# Reading an antibody interface with a Thalassospira tail protein

The target is a tail protein from Thalassospira, or possibly one domain of it, and the binder is an antibody Fv.

Target sequence: MALKSPLPYGTDKTLDKITVRRPLSGDLRGVKLTQLAELDTNVLFILLPRITMPAINESHVQQLDARDALAIMQEISVNFFTE

Starting design: VH: QVQLQQSDAELVKPGASVKISCKASGYTFTDRPMHWVKQKPEQGLEWIGYILAEEGFTKYNEKFKGKATLTADKSSSTAYMQLNSLTSEDSAVYFCKMVRPRYWGQGTTLTVSS VL: DIVMTQSQKFMSTSLGNRVSVTCKASQNVNKYLAWFQQKPGQSPKTLIYSASTRHSGVPDRFTGSGSGTDFTLTINNVQSEDLAEYFCQQGIKLPLTFGGGTKLEIK

Structure prediction before any mutation:
Amino acid sequence: MALKSPLPYGTDKTLDKITVRRPLSGDLRGVKLTQLAELDTNVLFILLPRITMPAINESHVQQLDARDALAIMQEISVNFFTE
Amino acid sequence: QVQLQQSDAELVKPGASVKISCKASGYTFTDRPMHWVKQKPEQGLEWIGYILAEEGFTKYNEKFKGKATLTADKSSSTAYMQLNSLTSEDSAVYFCKMVRPRYWGQGTTLTVSS
Amino acid sequence: DIVMTQSQKFMSTSLGNRVSVTCKASQNVNKYLAWFQQKPGQSPKTLIYSASTRHSGVPDRFTGSGSGTDFTLTINNVQSEDLAEYFCQQGIKLPLTFGGGTKLEIK
């Protein structure tokens, strides 16, 4: 998934893309499925550290452009719920 | 191996109610949505709604609110759809389906006839 | 509601030919478009999801393309077992909606 706004990563790096894998049941600990169904982006702080390549932490999630956060959330929701 | 096994065909009178079942086997269904779809000859497919059995959370197509009620029994891995106040317009094949993994039940034919 | 339109209700072709089934959405659905195959007397089966990703076990002669509002399912080297009805479905917005279907006949 290409990011509209590159994400600072480490000291001198930026990420132009991240890979978001399909969540397994273990990845959903602490996540309500209704949050996924309703596109509640707060869930990304819990999920993305578990399912991204390269791995990102809460600080990185905090810095995501809102458009990138919504695009990631839509991808997870559609892959999980509707398609 | 996942299977979705639906209850047998139903022949019912107008004004009655019917409850169609969909039993999931070979996989856990409680943490993913079970969808229901109506198919009429020559009218295609209509999405009715889904249920998340773990939380009892439902979403309905507005067209089917008041007509369909989705429930689930976690202990038996069975989803249910109740159809109320039946008319001839409710005569159709009804499918349950999962998205993860992508499986459809075999369908349940409902015939509403006076 | 997002209206999904399959303008061709019936299509007829010969074995080995290439056929294209089209689907148009009334609103942008990005890549969130699935294709289903329903053979006579059977339940639907997923062929394609996310516009172009083949479901497991689907022959590579089935390809999906498009994004946004205009989508195509292409069947290359049509085989006799491809006699079926083909539906598109958008997955971006509830209520989920389906195209009216395209019945493929093989001469």
């Amino acid at each position: 998934m290409a990011l509209k706004s590159p994400l600072p990563y480490g000291t001198d790096k930026t990420l132009d893309k991240i890979t978001v894998r399909r969540p397994l049941s273990g990845d959903l600990r602490g996540v309500k499925l209704t949050q996924l169904a309703e596109l509640d982006t707060n869930v990304l702080f819990i999920l993305l550290p578990r399912i991204t390549m390269p791995a990102i932490n809460e600080s990185h999630v905090q810095q995501l452009d809102a458009r990138d956060a919504l695009a990631i959330m839509q991808e997870i929701s559609v892959n999980f719920f509707t398609e | 191996q996942v299977q979705l096994q639906q209850s047998d065909a139903e022949l019912v009178k107008p004004g009655a109610s019917v409850k169609i079942s969909c039993k999931a086997s070979g996989y856990t269904f409680t943490d993913r949505p079970m969808h229901w779809v109506k198919q009429k000859p020559e009218q295609g497919l209509e999405w009715i709604g889904y249920i998340l059995a773990e939380e009892g959370f439902t979403k309905y197509n507005e067209k089917f609110k008041g007509k369909a009620t989705l429930t689930a029994d976690k202990s038996s891995s069975t989803a249910y759809m109740q159809l109320n106040s039946l008319t001839s317009e409710d005569s159709a094949v009804y499918f349950c389906k999962m998205v993860r993994p992508r499986y459809w039940g075999q369908g349940t034919t409902l015939t509403v006839s006076s | 509601d997002i209206v999904m339109t399959q303008s061709q209700k019936f299509m007829s072709t010969s074995l080995g030919n290439r056929v294209s089934v089209t689907c148009k959405a009334s609103q942008n659905v990005n890549k969130y478009l699935a294709w289903f195959q329903q053979k006579p007397g059977q339940s639907p089966k997923t062929l394609i999801y996310s516009a172009s990703t083949r479901h497991s076990g689907v022959p590579d002669r089935f390809t999906g393309s498009g994004s946004g509002t205009d989508f195509t399912l292409t069947i290359n080297n049509v085989q006799s077992e491809d006699l079926a009805e083909y539906f598109c479905q958008q997955g971006i917005k509830l209520p989920l909606t389906f195209g009216g279907g395209t019945k493929l006949e093989i001469k």

Every structure here is computed, and each effect comes from a model's assessment of the interface, not from measurement. Numbering runs sequentially along each chain, without a standard antibody scheme.

The starting design surrounds the target's C-terminal end. Heavy-chain Pro33, Leu52 and Val99 gather around target Phe81, while light-chain residues hydrogen-bond to target Thr82 and Glu83. On one side, heavy-chain CDR2 meets target Leu33 and Thr34. On the other, light-chain CDR1 meets the helix bearing target Gln74, Glu75 and Val78.

## The loops around target Phe81 and Glu75

Trial 1 combines heavy-chain p.Pro33Leu and p.Val99Leu with light-chain p.Tyr32Phe. The proline and valine touch target Phe81, and the tyrosine hydrogen-bonds to target Glu75. Does this variant gain or lose affinity?

Prediction: It loses affinity. The model cannot place it reliably. Leucines may crowd Phe81, and phenylalanine lacks the hydrogen-bonding hydroxyl, but these effects cannot be separated.

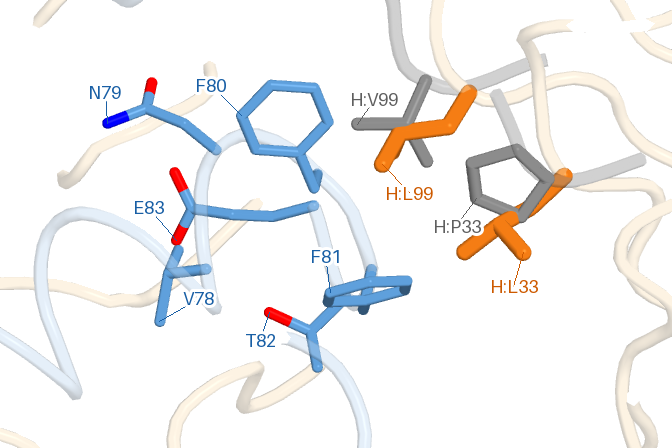
Heavy-chain p.Val99Leu and p.Pro33Leu near target Phe81, Thr82 and Glu83, with old side chains gray, new ones orange and target residues blue. These views use one predicted model apiece and draw its polar contacts as dashes; the text goes by what most predictions agree on, which may be fewer bonds.

Trial 2 makes heavy-chain p.Arg32Asn, where the arginine only grazes target Leu33. Is binding enhanced?

Prediction: No, it is essentially unaltered. The asparagine makes no lasting contact, suggesting that this position contributes little. The starting design stays.

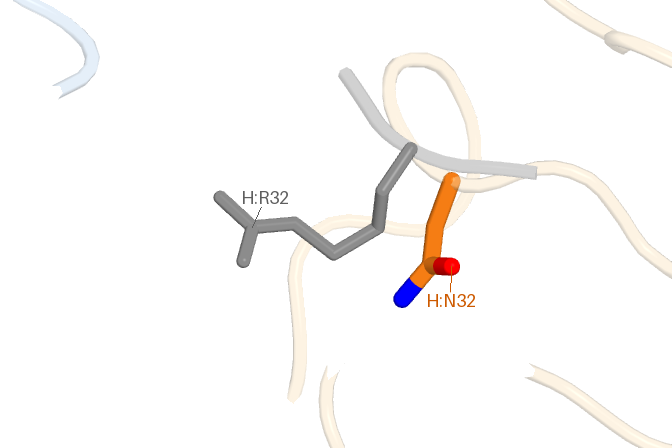
Heavy-chain p.Arg32Asn, with no target residue close enough to draw.

Trial 3 pairs heavy-chain p.Phe57Tyr and p.Val99Ile. The phenylalanine rests against target Thr34 and Glu38, the valine against target Phe81, Thr82 and Glu83. How should the variant rank against the best design so far?

Prediction: Level with it. Tyr57 adds contact with target Ala37 and a hydrogen bond to Glu38, while Ile99 keeps the valine's partners. An exposed hydrogen bond may earn little because it replaces bonds to water. Neither mutation is kept.

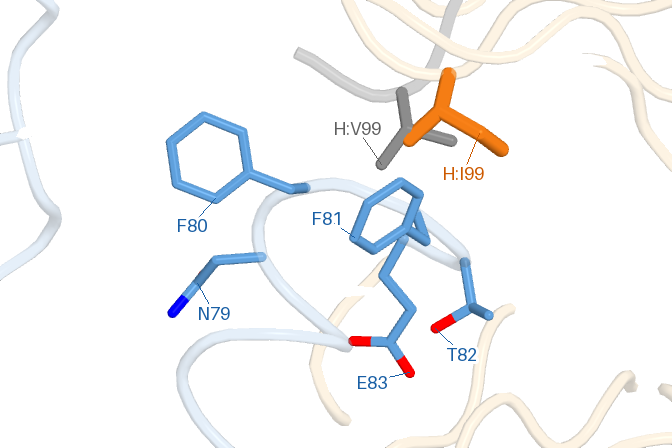
Heavy-chain p.Val99Ile beside target Phe81, Thr82 and Glu83.

Trial 4 makes heavy-chain p.Tyr50Trp and p.Leu52Gly. The tyrosine brushes target Ala37, and the leucine lies against target Leu33 and Phe81. True or false: the variant binds less well than the best design so far?

Prediction: True. No dependable pose emerges. Glycine probably strips away hydrophobic support for Leu33 and Phe81, though the bulky tryptophan could also interfere.

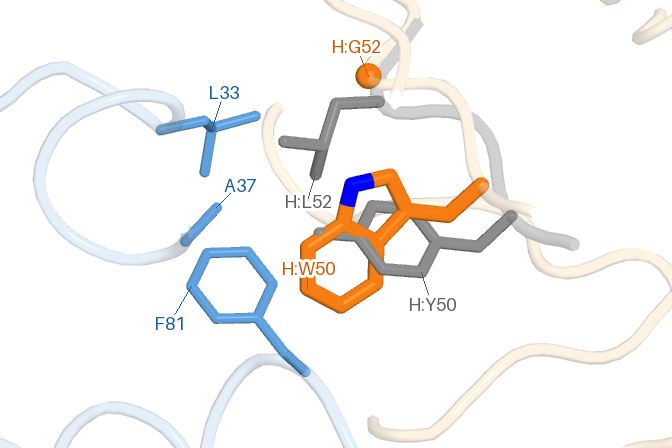
Heavy-chain p.Leu52Gly and p.Tyr50Trp near target Leu33, Ala37 and Phe81.

Trial 5 introduces light-chain p.Tyr32Arg and p.Ser50Tyr. The tyrosine covers target Gln74, Glu75 and Val78, and the serine hydrogen-bonds to target Glu83. Does affinity rise or fall?

Prediction: It falls, and the binder's placement is uncertain. Arginine complements glutamate's charge but may be a poor substitute for a ring lying along the helix. Tyrosine may also be too large for the serine's space.

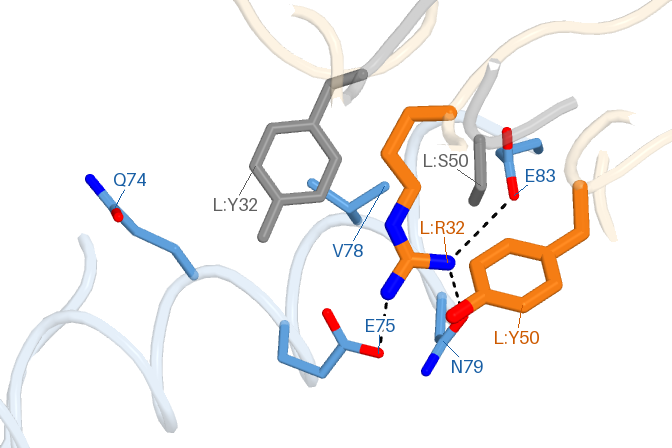
Light-chain p.Tyr32Arg and p.Ser50Tyr near target Glu75, Val78 and Glu83.

## The target's C-terminal end and its surroundings

Trial 6 makes heavy-chain p.Arg100Gly and p.Pro101Leu. The arginine hydrogen-bonds to target Asn79 and touches target Phe80 and the like-charged Arg22, while the proline has no regular partner. Does the pair strengthen binding?

Prediction: Yes, and it becomes the best design so far. Gly100 only skims target Glu83, Leu101 makes no stable contact, and heavy-chain Tyr50 now meets target Phe81. Backbone hydrogen bonds to target Thr82 and Glu83 are also lost. Relief of repulsion from Arg22, or a reshaped loop, may outweigh the losses.

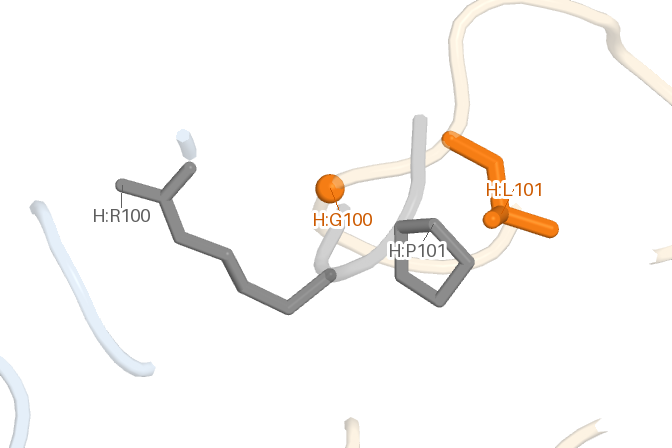
Heavy-chain p.Arg100Gly and p.Pro101Leu, with the old binder laid onto the new pose and no target residue close enough to draw.

Trial 7 combines heavy-chain p.Tyr50Leu with light-chain p.Gly91Lys. The tyrosine touches target Phe81, and the glycine's backbone hydrogen-bonds to target Thr82. Where does this variant rank?

Prediction: Above the best design so far, so both mutations carry forward. Leu50 still touches Phe81, joined by heavy-chain Phe57 as heavy-chain Val99 lets go. Lys91 hydrogen-bonds to the Thr82 backbone and lies along target Glu83. Its positive charge plausibly suits this acidic end, although it is not tested alone.

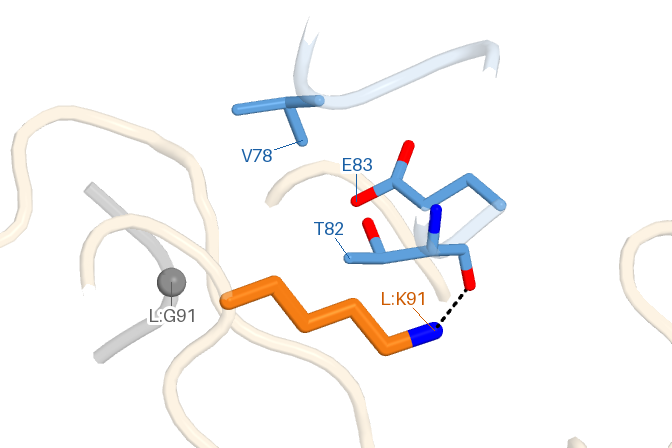
Light-chain p.Gly91Lys beside target Val78, Thr82 and Glu83.

Trial 8 makes light-chain p.Tyr32Arg and p.Ser50Ala, replacing the hydrogen-bond partners of target Glu75 and Glu83, respectively. True or false: binding no longer matches the best design so far?

Prediction: True, it is much weaker. The model finds no trustworthy arrangement. Alanine is too small to crowd the site, so suspicion falls on losing the tyrosine, or the serine's hydroxyl.

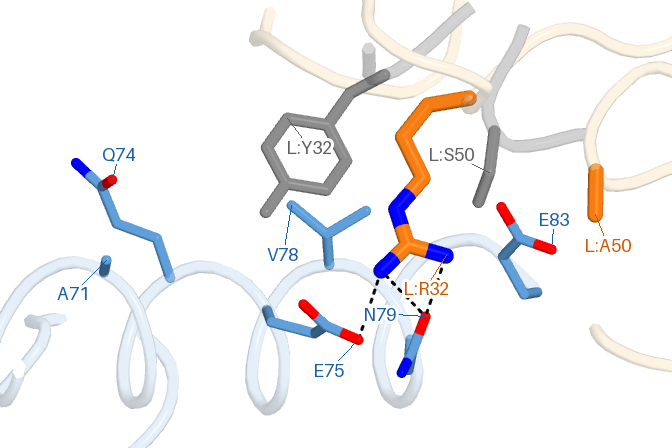
Light-chain p.Tyr32Arg and p.Ser50Ala near target Gln74, Glu75, Val78 and Glu83.

Trial 9 makes heavy-chain p.Glu54Leu, at a position with no consistent target contact. Is affinity gained or lost?

Prediction: It is gained, and the mutation is kept. The leucine also stays clear of the target, and light-chain Ser50 loses its hydrogen bond to target Glu83. The contacts do not explain this gain.

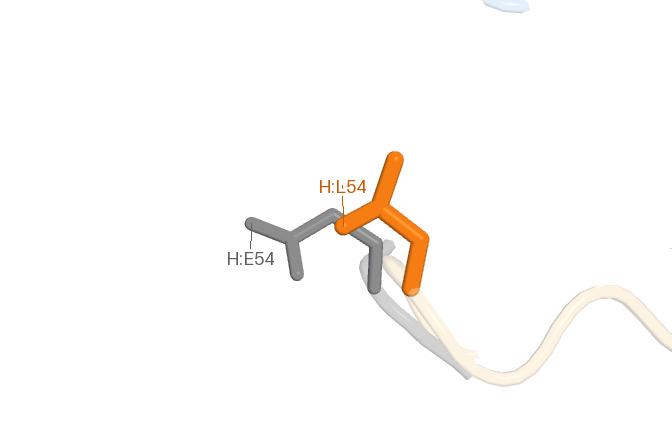
Heavy-chain p.Glu54Leu, with no target residue near enough to show.

Trial 10 combines heavy-chain p.Pro33Leu with light-chain p.Lys31Asn and p.Lys91Tyr. The proline touches target Phe81, while the lysines now form salt bridges with target Glu75 and Glu83, respectively. Is binding enhanced?

Prediction: No, it is greatly diminished, with no reliable pose. Neutral replacements cannot form those salt bridges, a likely cost. Leucine at heavy-chain 33, also present in trial 1, may contribute.

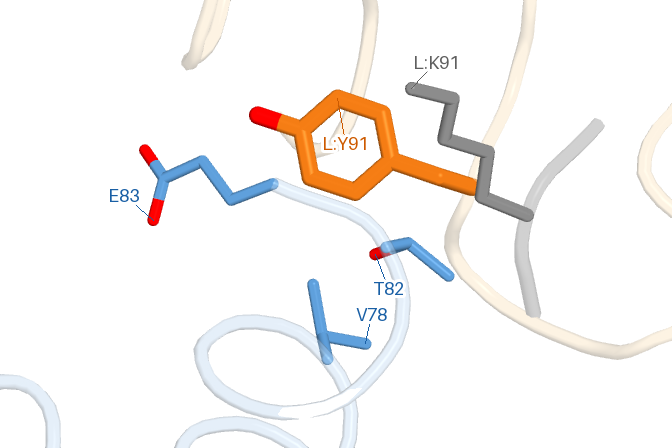
Light-chain p.Lys91Tyr near target Val78, Thr82 and Glu83.

Trial 11 makes heavy-chain p.Lys97Asn and p.Gly100Leu. The lysine lightly touches target Thr82, and the glycine grazes target Glu83. How does the pair rank?

Prediction: Far below the best design so far. Asn97 has no steady partner, while Leu100 contacts Glu83 and forms a backbone hydrogen bond with Thr82. However, heavy-chain His35, Leu52 and Val99 lose packing against target Thr82, Leu33 and Glu83, respectively. A changed loop may shift the binder out of its seat.

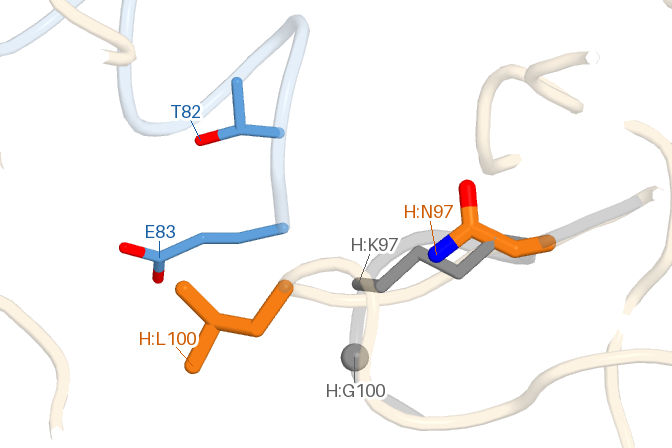
Heavy-chain p.Gly100Leu and p.Lys97Asn near target Thr82 and Glu83, with the old binder laid onto the new pose.

Trial 12 introduces heavy-chain p.Glu55Arg and p.Val99Arg with light-chain p.Lys31Arg. The glutamate touches target Leu33, the valine touches target Thr82 and Glu83, and the lysine pairs with target Glu75. True or false: this variant binds less well?

Prediction: True, by a wide margin. Arg31 keeps the salt bridge, and Arg55 and Arg99 make new hydrogen bonds to the target backbone. Yet Arg99 approaches target Arg22, and heavy-chain His35 loses its packing against Thr82. Repulsion and crowding may outweigh the added bonds.

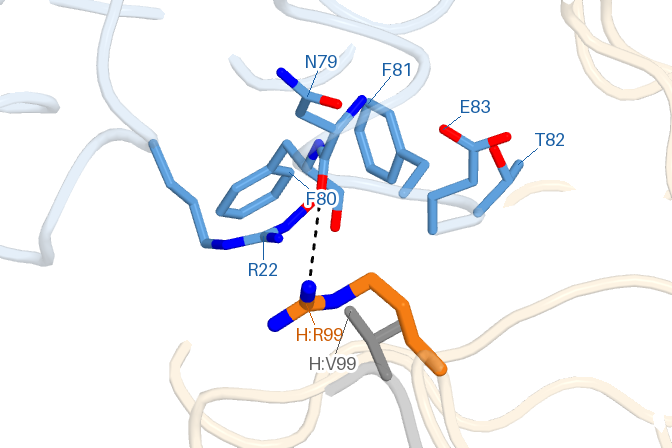
Heavy-chain p.Val99Arg among target Arg22, Asn79, Phe80 and Phe81.

## The flanks at target Arg22 and Gln74

Trial 13 revisits heavy-chain p.Arg32Asn, now that the arginine lies near target Arg22. Does it gain or lose affinity?

Prediction: Neither, and it is not kept. Asparagine replaces the like-charge encounter with a hydrogen bond to Arg22. Water may screen charges at this edge enough to make the exchange unimportant.

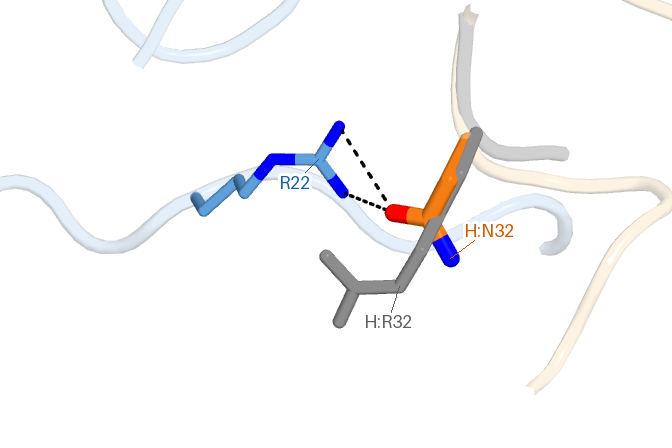
Heavy-chain p.Arg32Asn beside target Arg22.

Trial 14 pairs heavy-chain p.Asp31Leu with light-chain p.Tyr32Ile. The aspartate skims target Arg22, Ser25 and Phe80, and the tyrosine sits on target Gln74, Glu75 and Val78. Does binding improve?

Prediction: No, it weakens sharply. Leu31 touches Ser25 and hydrogen-bonds to Arg22 through its backbone. Ile32 retains Gln74 and Val78 but loses Glu75, and the salt bridge from light-chain Lys31 disappears too. Leaving Glu75 without these partners is a plausible cause, though losing the aspartate's charge may also matter.

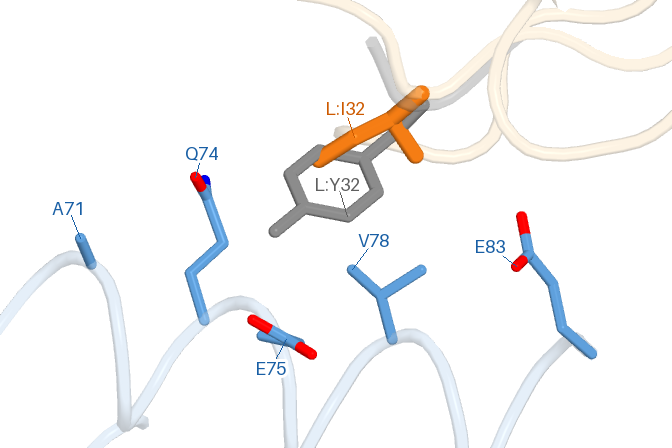
Light-chain p.Tyr32Ile beside target Gln74, Glu75 and Val78.

Trial 15 makes light-chain p.Ile92Leu, where the isoleucine leans on target Gln74. Where does it rank?

Prediction: Level with the best design so far, which stays. Leucine keeps the same contact, suggesting that this spot tolerates either branching pattern.

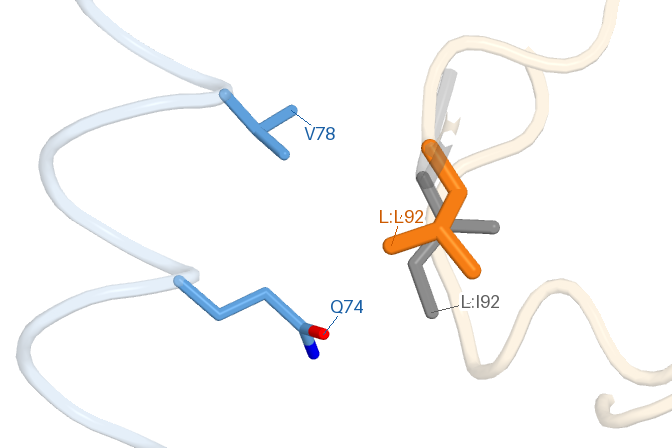
Light-chain p.Ile92Leu near target Gln74 and Val78.

## The hydrophobic patch at target Leu33

Trial 16 combines heavy-chain p.Leu50Tyr and p.Leu52Val with light-chain p.Thr53Asn. Leu50 touches target Phe81, Leu52 touches target Leu33 and Phe80, and Thr53 has no regular partner. True or false: binding falls short of the best design so far?

Prediction: False, it binds better, and all three mutations are kept. The restored Tyr50 and the smaller Val52 both meet Phe81, Val52 retains Leu33, and Asn53 stays out of contact. Heavy-chain Pro33 gains target Phe80, and heavy-chain Asp31 hydrogen-bonds to the backbone of target Ser25. Valine may let the loops settle closer, but no single mutation can be credited.

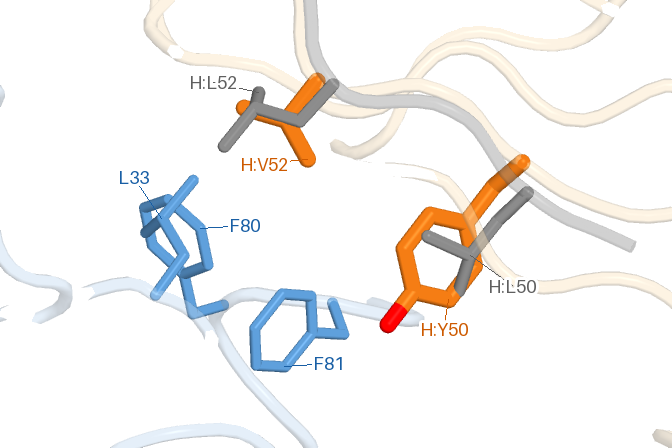
Heavy-chain p.Leu52Val and p.Leu50Tyr near target Leu33, Phe80 and Phe81.

## What the target wants

The design from trial 16 is the overall best. It is predicted to bind far better than the start, with moderate confidence in the modelled interface. It carries heavy-chain p.Leu52Val, p.Glu54Leu, p.Arg100Gly and p.Pro101Leu, plus light-chain p.Thr53Asn and p.Gly91Lys.

Final design: VH: QVQLQQSDAELVKPGASVKISCKASGYTFTDRPMHWVKQKPEQGLEWIGYIVALEGFTKYNEKFKGKATLTADKSSSTAYMQLNSLTSEDSAVYFCKMVGLRYWGQGTTLTVSS VL: DIVMTQSQKFMSTSLGNRVSVTCKASQNVNKYLAWFQQKPGQSPKTLIYSASNRHSGVPDRFTGSGSGTDFTLTINNVQSEDLAEYFCQQKIKLPLTFGGGTKLEIK

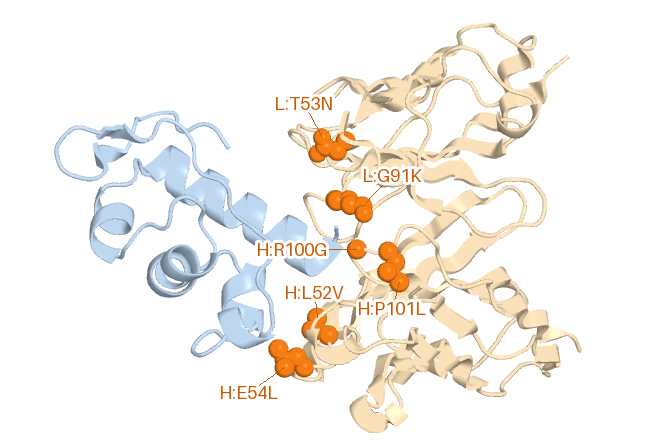
The final complex, with the target pale blue, the binder pale orange and side chains that differ from the start as orange spheres.

The predictions favor a hydrophobic cradle for target Leu33, Phe80 and Phe81, built from heavy-chain Pro33, Tyr50, Val52 and Phe57. At target Thr82 and Glu83, they favor compact heavy-chain Val99 and Gly100 alongside positively charged light-chain Lys91, with heavy-chain His35 hydrogen-bonding to the Phe81 backbone. Target Glu75 appears to want both the charge of light-chain Lys31 and the hydroxyl-bearing ring of light-chain Tyr32. Heavy-chain Leu54 is also favored, for reasons the contacts leave open.

Most warnings come from combined mutations, so they are tentative. The predictions argue against replacing light-chain Tyr32 or heavy-chain Pro33, neutralizing the light-chain lysines at 31 and 91, removing the side chain at heavy-chain 52, and pointing heavy-chain CDR3 arginines toward target Arg22.